# Editing a nanobody against a halobacterial output domain

The surface covered by this nanobody comprised an aspartate-rich loop, neighbouring helices bearing threonines and small nonpolar side chains, and a stretch rich in proline. It belonged to a halobacterial output domain-containing protein from Halorussus.

Target sequence: MRVSRTALGDDDRISTRIVTAVADAEGIPPTEVTPPLYRVVDPDALNQLFETKWAASEDGPHVSFTYCGYEVTVKGAGDIVVRAADDSDQERVV

Starting nanobody: QVQLVESGGGLVQPGGSLRLSCAASGFTFSDYFMYWVRQAPGKGPEWLSHMSPSGGTAKYTDSVKGRFTISRDNAKNTLYLQMNSLKPDDTAVYYCVAHDIVYKDRKYWGQGTQVTVSS

Predicted starting complex, target first:
């Protein structure tokens, strides 16, 4: 699976939704995703940024980073896209 | 200090129903993914179902999908598993598991409750 998308309006926080999206892409339970998200990005900072009132606007935040071999993109309304990173070092088939 | 206490297990005939409860204390329940795991005699653990911290997302393994329903009440710090159409193959010890996968890679396990499905 190459892409997982989550929209704003889910009751779970952005940090939780990122781990869940990566778990879905891996086909594993969220409990098995390693390393923990905080090793890669500050989960409190992400949650604060995307929970501001302007986050859903056209000028809202856009954050990208690599996590667990995926390129993770989070946009304004809390839309999360998970793509397999460059497959040169990947063990998984996309 | 952390406690997860399962209850509601017992002996039931095939086709019957049980509702398991897991009472949580010693941590912020609403921050944790919650899981039901079972272990039958002579087998490895089987991860049956999980539910996101808010309760907005639930997933099930194929063997229980359509028969079991996971739910949580964050106001009561309690996780539930409704088990319908029980089969002898569902006989196992059932465990409640909590995991904070964002900040800490710590898993907390309950002591388990026995479910026996037999004539």
């Amino acid at each position: 699976m190459r892409v997982s998308r989550t929209a704003l309006g889910d009751d779970d926080r952005i940090s939780t939704r990122i781990v869940t999206a990566v778990a879905d892409a891996e086909g594993i339970p969220p409990t098995e995703v390693t390393p923990p998200l905080y090793r890669v990005v500050d989960p409190d900072a992400l949650n604060q940024l995307f929970e501001t009132k302007w986050a859903a606007s056209e000028d809202g935040p856009h954050v990208s980073f690599t996590y667990c071999g995926y390129e993770v993109t989070v946009k304004g309304a809390g839309d999360i896209v998970v793509r397999a990173a460059d497959d040169s070092d990947q063990e998984r088939v996309v | 200090q952390v406690q997860l206490v399962e209850s509601g297990g017992g002996l039931v005939q095939p086709g019957g129903s049980l509702r398991l409860s897991c009472a949580a204390s010693g941590f912020t329940f609403s921050d944790y993914f919650m899981y039901w795991v079972r272990q039958a005699p002579g087998k490895g653990p089987e991860w049956l179902s999980h539910m996101s911290p808010s309760g907005g997302t639930a997933k099930y393994t194929d063997s229980v999908k359509g028969r079991f329903t996971i739910s949580r009440d964050n106001a009561k710090n309690t996780l539930y598993l409704q088990m319908n159409s029980l089969k002898p193959d569902d006989t196992a010890v059932y465990y409640c598991v909590a995991h904070d996968i964002v900040y800490k890679d710590r898993k907390y396990w309950g002591q388990g409750t026995q479910v026996t499905v037999s004539s």

All structures were computed, and every statement about binding is a prediction drawn from a modelled interface, not a measurement. Residues are numbered sequentially along each chain, without an antibody numbering scheme.

In the starting model, the binder's CDR2 loop met target Asp11, Asp12 and Asp24. CDR1 lay against target Thr16, Pro30 and Thr31, while CDR3 reached from target Ser15 and Val19 across to Pro36, Tyr38 and Pro43. Each variant was built on the best design so far, called the current lead.

## Ser52 to Ala and Pro53 to Val

Predicted affinity for this pair of CDR2 edits showed a large decline from the starting design. Binder Ser52 had hydrogen-bonded to target Asp12, and binder Pro53 had rested against target Thr16. The variant could not be placed reliably on the target. Alanine lacks the hydroxyl and valine lacks proline's backbone constraint, so either edit could have been responsible.

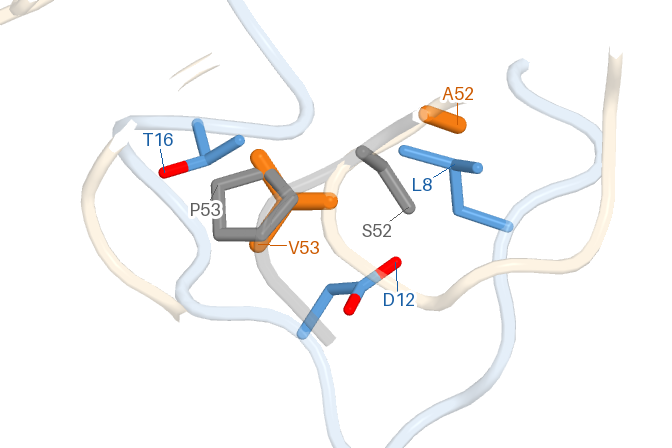
Ser52 to Ala and Pro53 to Val near target Leu8, Asp12 and Thr16, with old side chains gray, new ones orange and target residues blue. Dashes in these pictures mark polar contacts in a single prediction; the text counts only contacts that most of the models share.

## Gly56 to Ser and Ile101 to Val

These edits left the binder's modelled hold tighter than the current lead's. In CDR2, Gly56 had only grazed target Asp12, whereas serine lay against target Asp10 and hydrogen-bonded to the backbone of Asp11. In CDR3, the shorter valine kept target Val19 but lost Pro30, although later models restored that contact. The new hydrogen bond was a plausible source of the gain, but neither edit was tested alone. Both were carried forward.

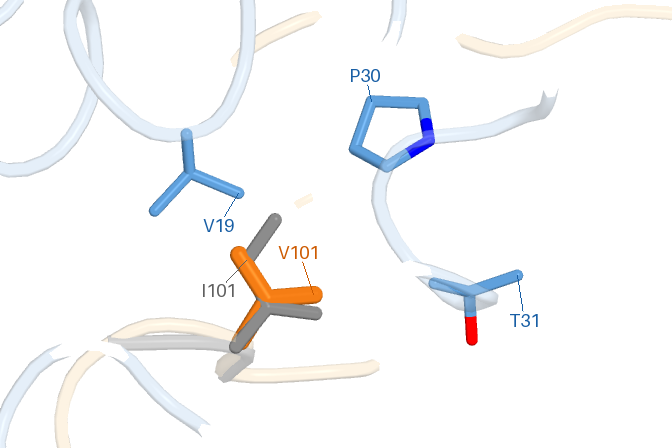
Ile101 to Val, with target Val19, Pro30 and Thr31.

## Ser52 to Asp

As a result of this edit, predicted affinity fell sharply. The binder's serine had hydrogen-bonded to target Asp12, and with aspartate no trustworthy pose emerged. A carboxylate facing another carboxylate would be expected to repel it, besides having no hydrogen to donate.

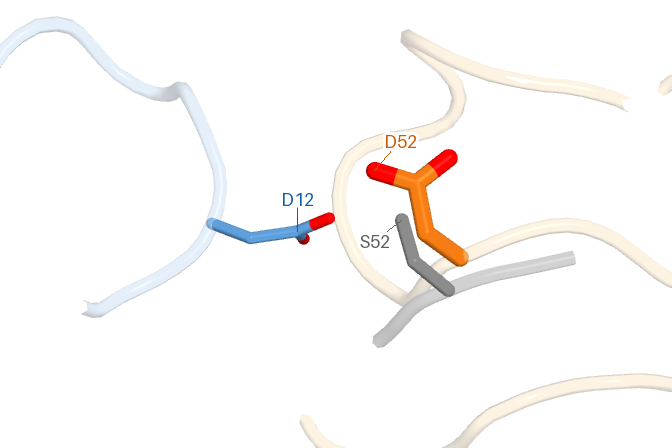
Ser52 to Asp, with target Asp12.

## Ser54 to His

The His54 variant was predicted to engage the target about as strongly as the current lead did. Histidine kept this CDR2 position's packing against target Asp11 and Asp12 and its backbone hydrogen bond to Asp12, but lost serine's other hydrogen bonds there. Binder Ser56 picked up bonds to target Asp10 and Asp12, which may have compensated. The lead retained serine.

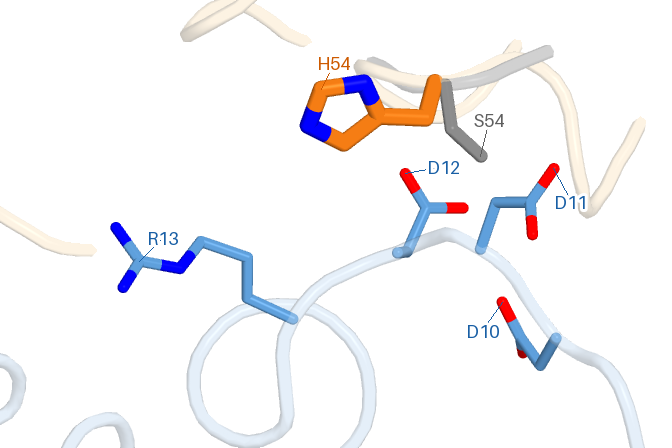
Ser54 to His, with target Asp10, Asp11, Asp12 and Arg13.

## Ser52 to Lys

Evaluated with lysine at position 52, the binder was predicted to bind far more weakly than the current lead. Serine's hydrogen bond to target Asp12 gave way to no dependable pose, despite the complementary charge. Since both charges fared badly here, the position probably needed a small hydrogen-bond donor.

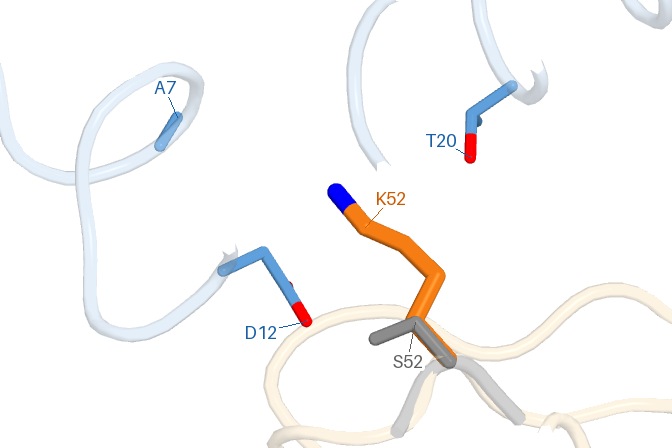
Ser52 to Lys, with target Ala7, Asp12 and Thr20.

## Tyr103 to Met

Predicted affinity with methionine at this CDR3 position improved over the current lead. The binder's tyrosine had touched target Pro43 and hydrogen-bonded to Asp44 and Asn47. Methionine gave up those bonds, kept Pro43 and added packing against target Tyr38. A flexible nonpolar chain may have suited these rings better, and exposed hydrogen bonds often contribute little because water competes for them. Met103 joined the lead.

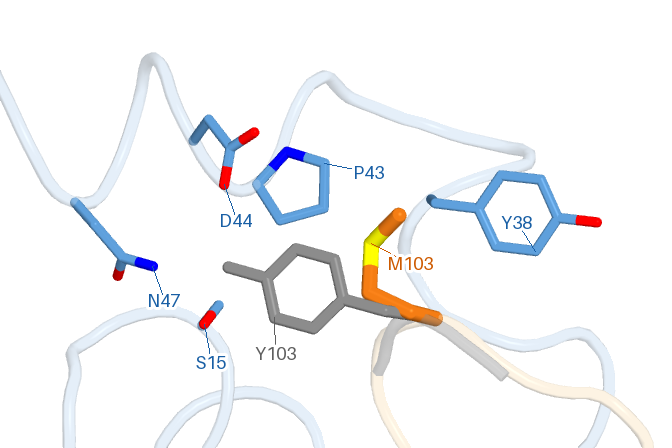
Tyr103 to Met, with target Ser15, Tyr38, Pro43, Asp44 and Asn47.

## Tyr35 to Arg

This edit left the modelled hold looser than the current lead's. In CDR1, tyrosine had covered target Thr31 and hydrogen-bonded to its backbone. Arginine bonded to the Thr31 side chain instead and formed a salt bridge with target Glu32. Nearby contacts shifted: binder His99 switched from the side chain of Thr31 to its backbone, and binder Val101 moved from target Pro30 to Thr31. The salt bridge apparently did not repay that rearrangement.

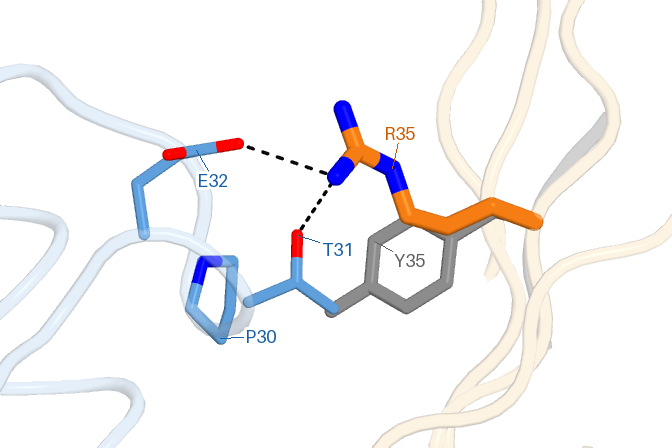
Tyr35 to Arg, with target Pro30, Thr31 and Glu32.

## Val101 to Thr

With this edit, computed affinity decreased. Threonine has nearly valine's shape and touched the same target residues, Val19 and Pro30, so the contacts alone did not explain the loss. The likely cost was placing a hydroxyl against a nonpolar patch with no partner for it.

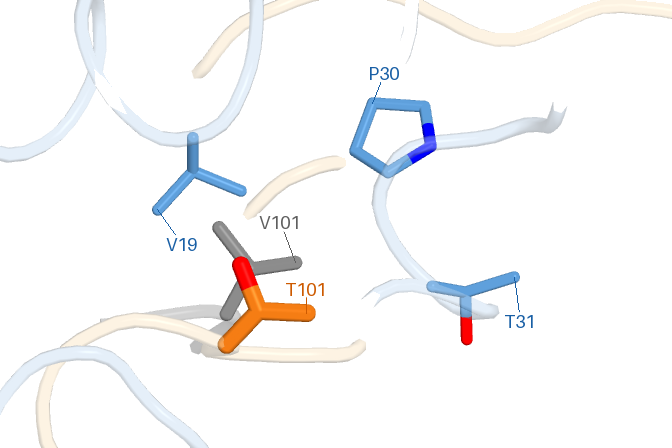
Val101 to Thr, with target Val19, Pro30 and Thr31.

## Lys59 to Arg and Asp105 to Asn

This variant was predicted to engage the target far less strongly than the current lead did. Binder Lys59, in CDR2, had formed a salt bridge with target Asp24, which arginine scarcely reached. Binder Asp105, in CDR3, had lain against target Pro36 and paired with Arg39, whereas asparagine made no lasting contact. Both conservative-looking edits thus removed a charge pair, and their effects could not be separated.

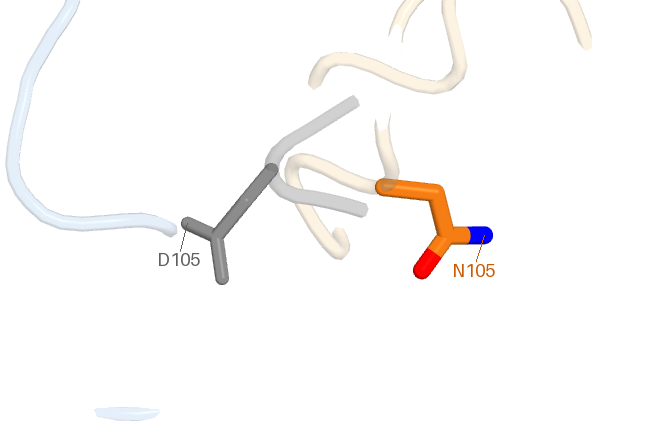
Asp105 to Asn, with the old binder laid onto the new pose and no target residue close enough to draw.

## Ser56 to Thr and Val102 to Asn

With these two edits, the binder was predicted to bind more weakly than the current lead. Thr56 reproduced serine's contacts with target Asp10 and Asp11. Binder Val102 had sat against target Ser15 and Pro43, pairing its backbone with those of Leu37 and Tyr38. Asparagine added hydrogen bonds to target Ser15 and Thr16 but lost the Leu37 pairing, and binder Met103 left target Tyr38. This made position 102 the likelier cause, though no variant isolated it.

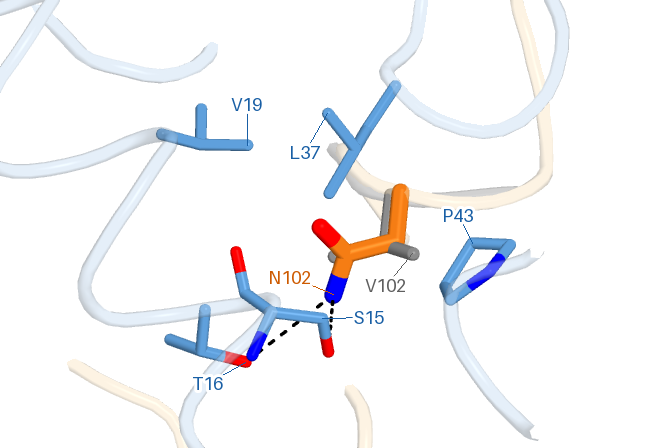
Val102 to Asn, with target Ser15, Thr16, Val19, Leu37 and Pro43.

## Gly55 to Asn

Predicted affinity for this CDR2 edit declined from the current lead. Neither residue made a persistent contact with the target, so the interface offered no explanation. Glycine may have allowed a turn that positioned the binder's neighbouring serines.

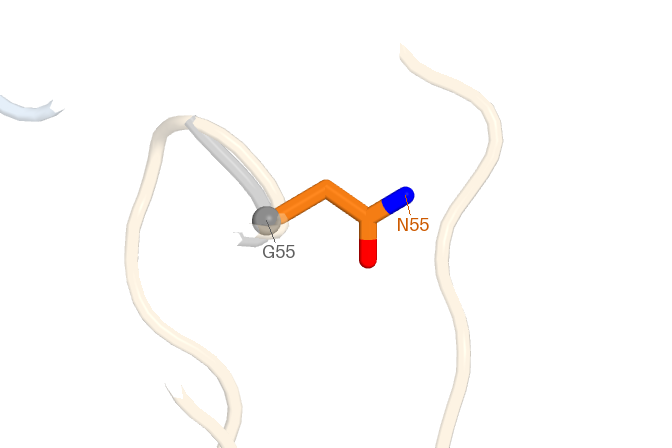
Gly55 to Asn, with no target residue close enough to draw.

## Asp105 to Lys

This charge reversal left the modelled hold much looser than the current lead's. Aspartate's contacts with target Pro36 and Arg39 disappeared, lysine found no stable replacement, and binder Met103 lost target Pro43. Repulsion from Arg39 may have contributed, although the earlier variant with neutral asparagine had also lost contact here.

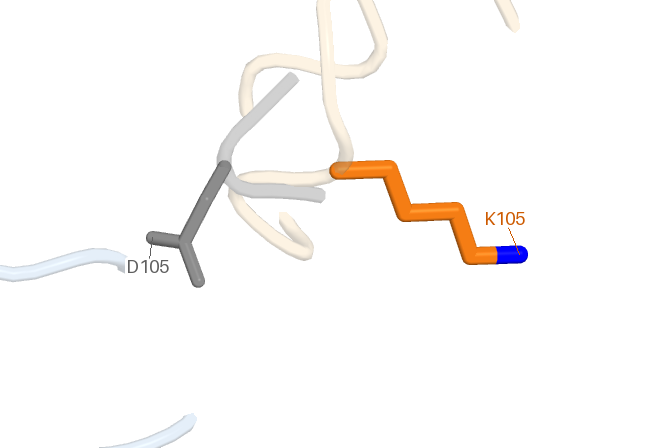
Asp105 to Lys, with the old binder laid onto the new pose and no target residue close enough to draw.

## Lys104 to Thr

As a result of this CDR3 edit, predicted affinity increased. Both side chains merely brushed target Pro36. Elsewhere, binder Trp47, His50 and Met103 lost packing against target Thr31, Pro30 and Pro43, respectively, so the contacts did not account for the gain. Thr104 was carried forward.

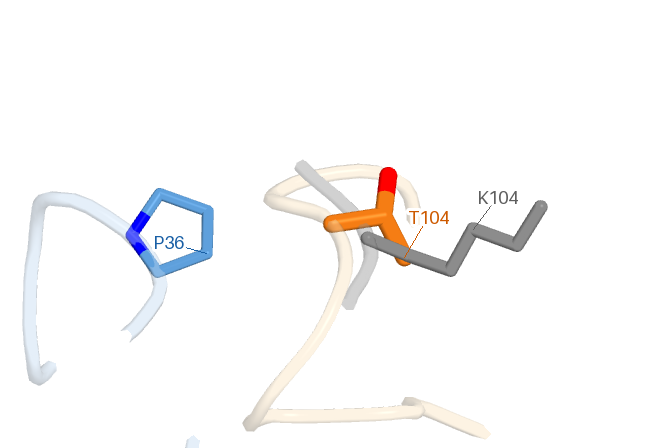
Lys104 to Thr, with target Pro36.

## His50 to Asn and Pro53 to Arg

This CDR2 variant was predicted to engage the target much less strongly than the current lead did. Binder His50 had been only marginally in contact with target Pro30, while binder Pro53 had rested on target Thr16. No reliable pose was found after the edits. Both variants lacking Pro53 ended this way, suggesting that its ring shaped the loop, but each carried a second edit.

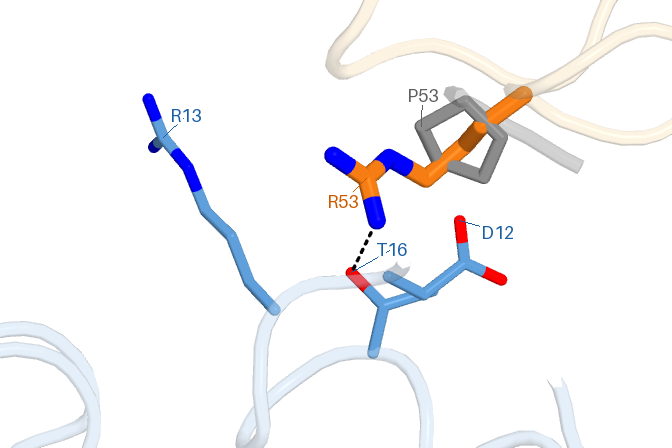
Pro53 to Arg, with target Asp12, Arg13 and Thr16.

## Tyr35 to Ser and Asp105 to Gln

Evaluated with this pair, the binder was predicted to bind far more weakly than the current lead. Serine lost tyrosine's contacts with target Thr31, and binder His99 and Lys107 lost theirs too. Where aspartate had touched only target Pro36 in this lead, glutamine also lay along Thr34 and Pro35, hydrogen-bonding to Thr34 and the Val33 backbone. As with Arg35, disruption around target Thr31 may have outweighed new contacts, though the edit at 105 could share responsibility.

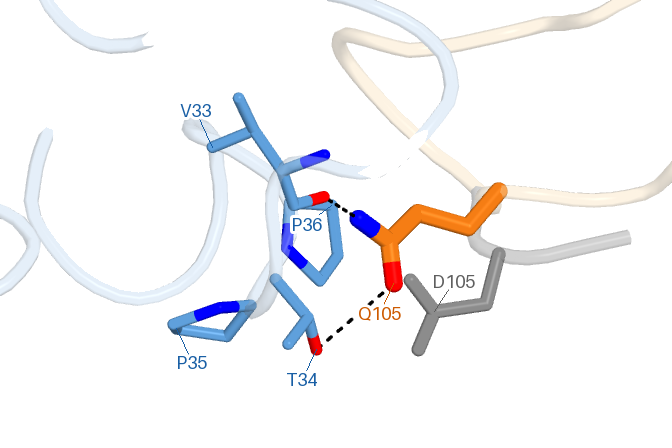
Asp105 to Gln, with target Val33, Thr34, Pro35 and Pro36.

## Ser54 to Gly

Predicted affinity with glycine at position 54 fell below that of the current lead. Of serine's contacts with target Asp11 and Asp12, only the binder's backbone hydrogen bond to Asp12 survived. Binder Ser56 also lost target Asp10 and Asp11. Since histidine had been tolerated, a side chain that packed against this loop seemed to matter more than the hydroxyl itself.

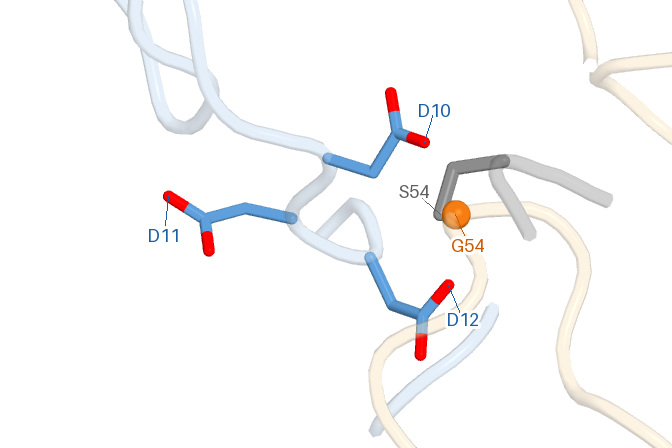
Ser54 to Gly, with target Asp10, Asp11 and Asp12.

## The final design

The best design combined Gly56 to Ser, Ile101 to Val, Tyr103 to Met and Lys104 to Thr. Its interface was modelled with confidence, and it was predicted to bind far more strongly than the starting nanobody.

Final sequence: QVQLVESGGGLVQPGGSLRLSCAASGFTFSDYFMYWVRQAPGKGPEWLSHMSPSGSTAKYTDSVKGRFTISRDNAKNTLYLQMNSLKPDDTAVYYCVAHDVVMTDRKYWGQGTQVTVSS

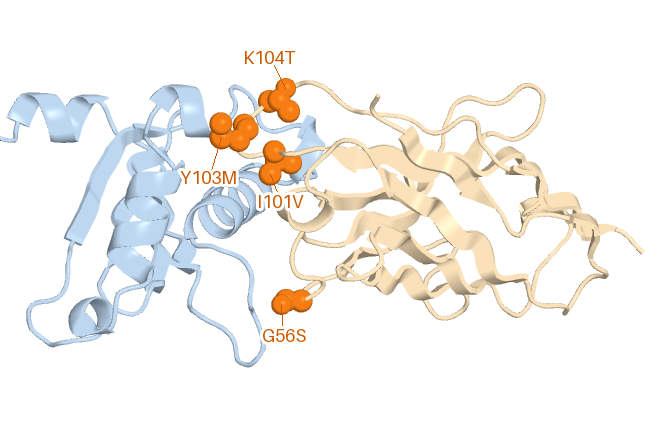
The whole final complex, with the target pale blue, the binder pale orange and side chains that differ from the start as orange spheres.

## What the predictions favored against this target

At the target's Asp10 to Asp12 loop, the predictions favored small hydrogen-bond donors: binder Ser52 above all, with Ser54 (or histidine) and Ser56. The best designs retained Pro53 and Gly55 between them. Charge at 52 and glycine at 54 were disfavored.

On the target's nonpolar patches, they favored binder Val101 against Val19 and Pro30, Val102 with its backbone paired to Leu37 and Tyr38, and Met103 against Tyr38. Variants with polar side chains at 101 or 102 fared worse. Threonine was preferred to lysine at 104, for unclear reasons.

Finally, they favored keeping binder Tyr35 beside His99 on target Thr31, binder Lys59 opposite target Asp24, and binder Asp105 by target Pro36. Lys59 was changed only in a pair, but lysine at 105 was strongly disfavored on its own. The recurring thing to avoid was adding a hydrogen bond or salt bridge at the expense of established packing and backbone contacts.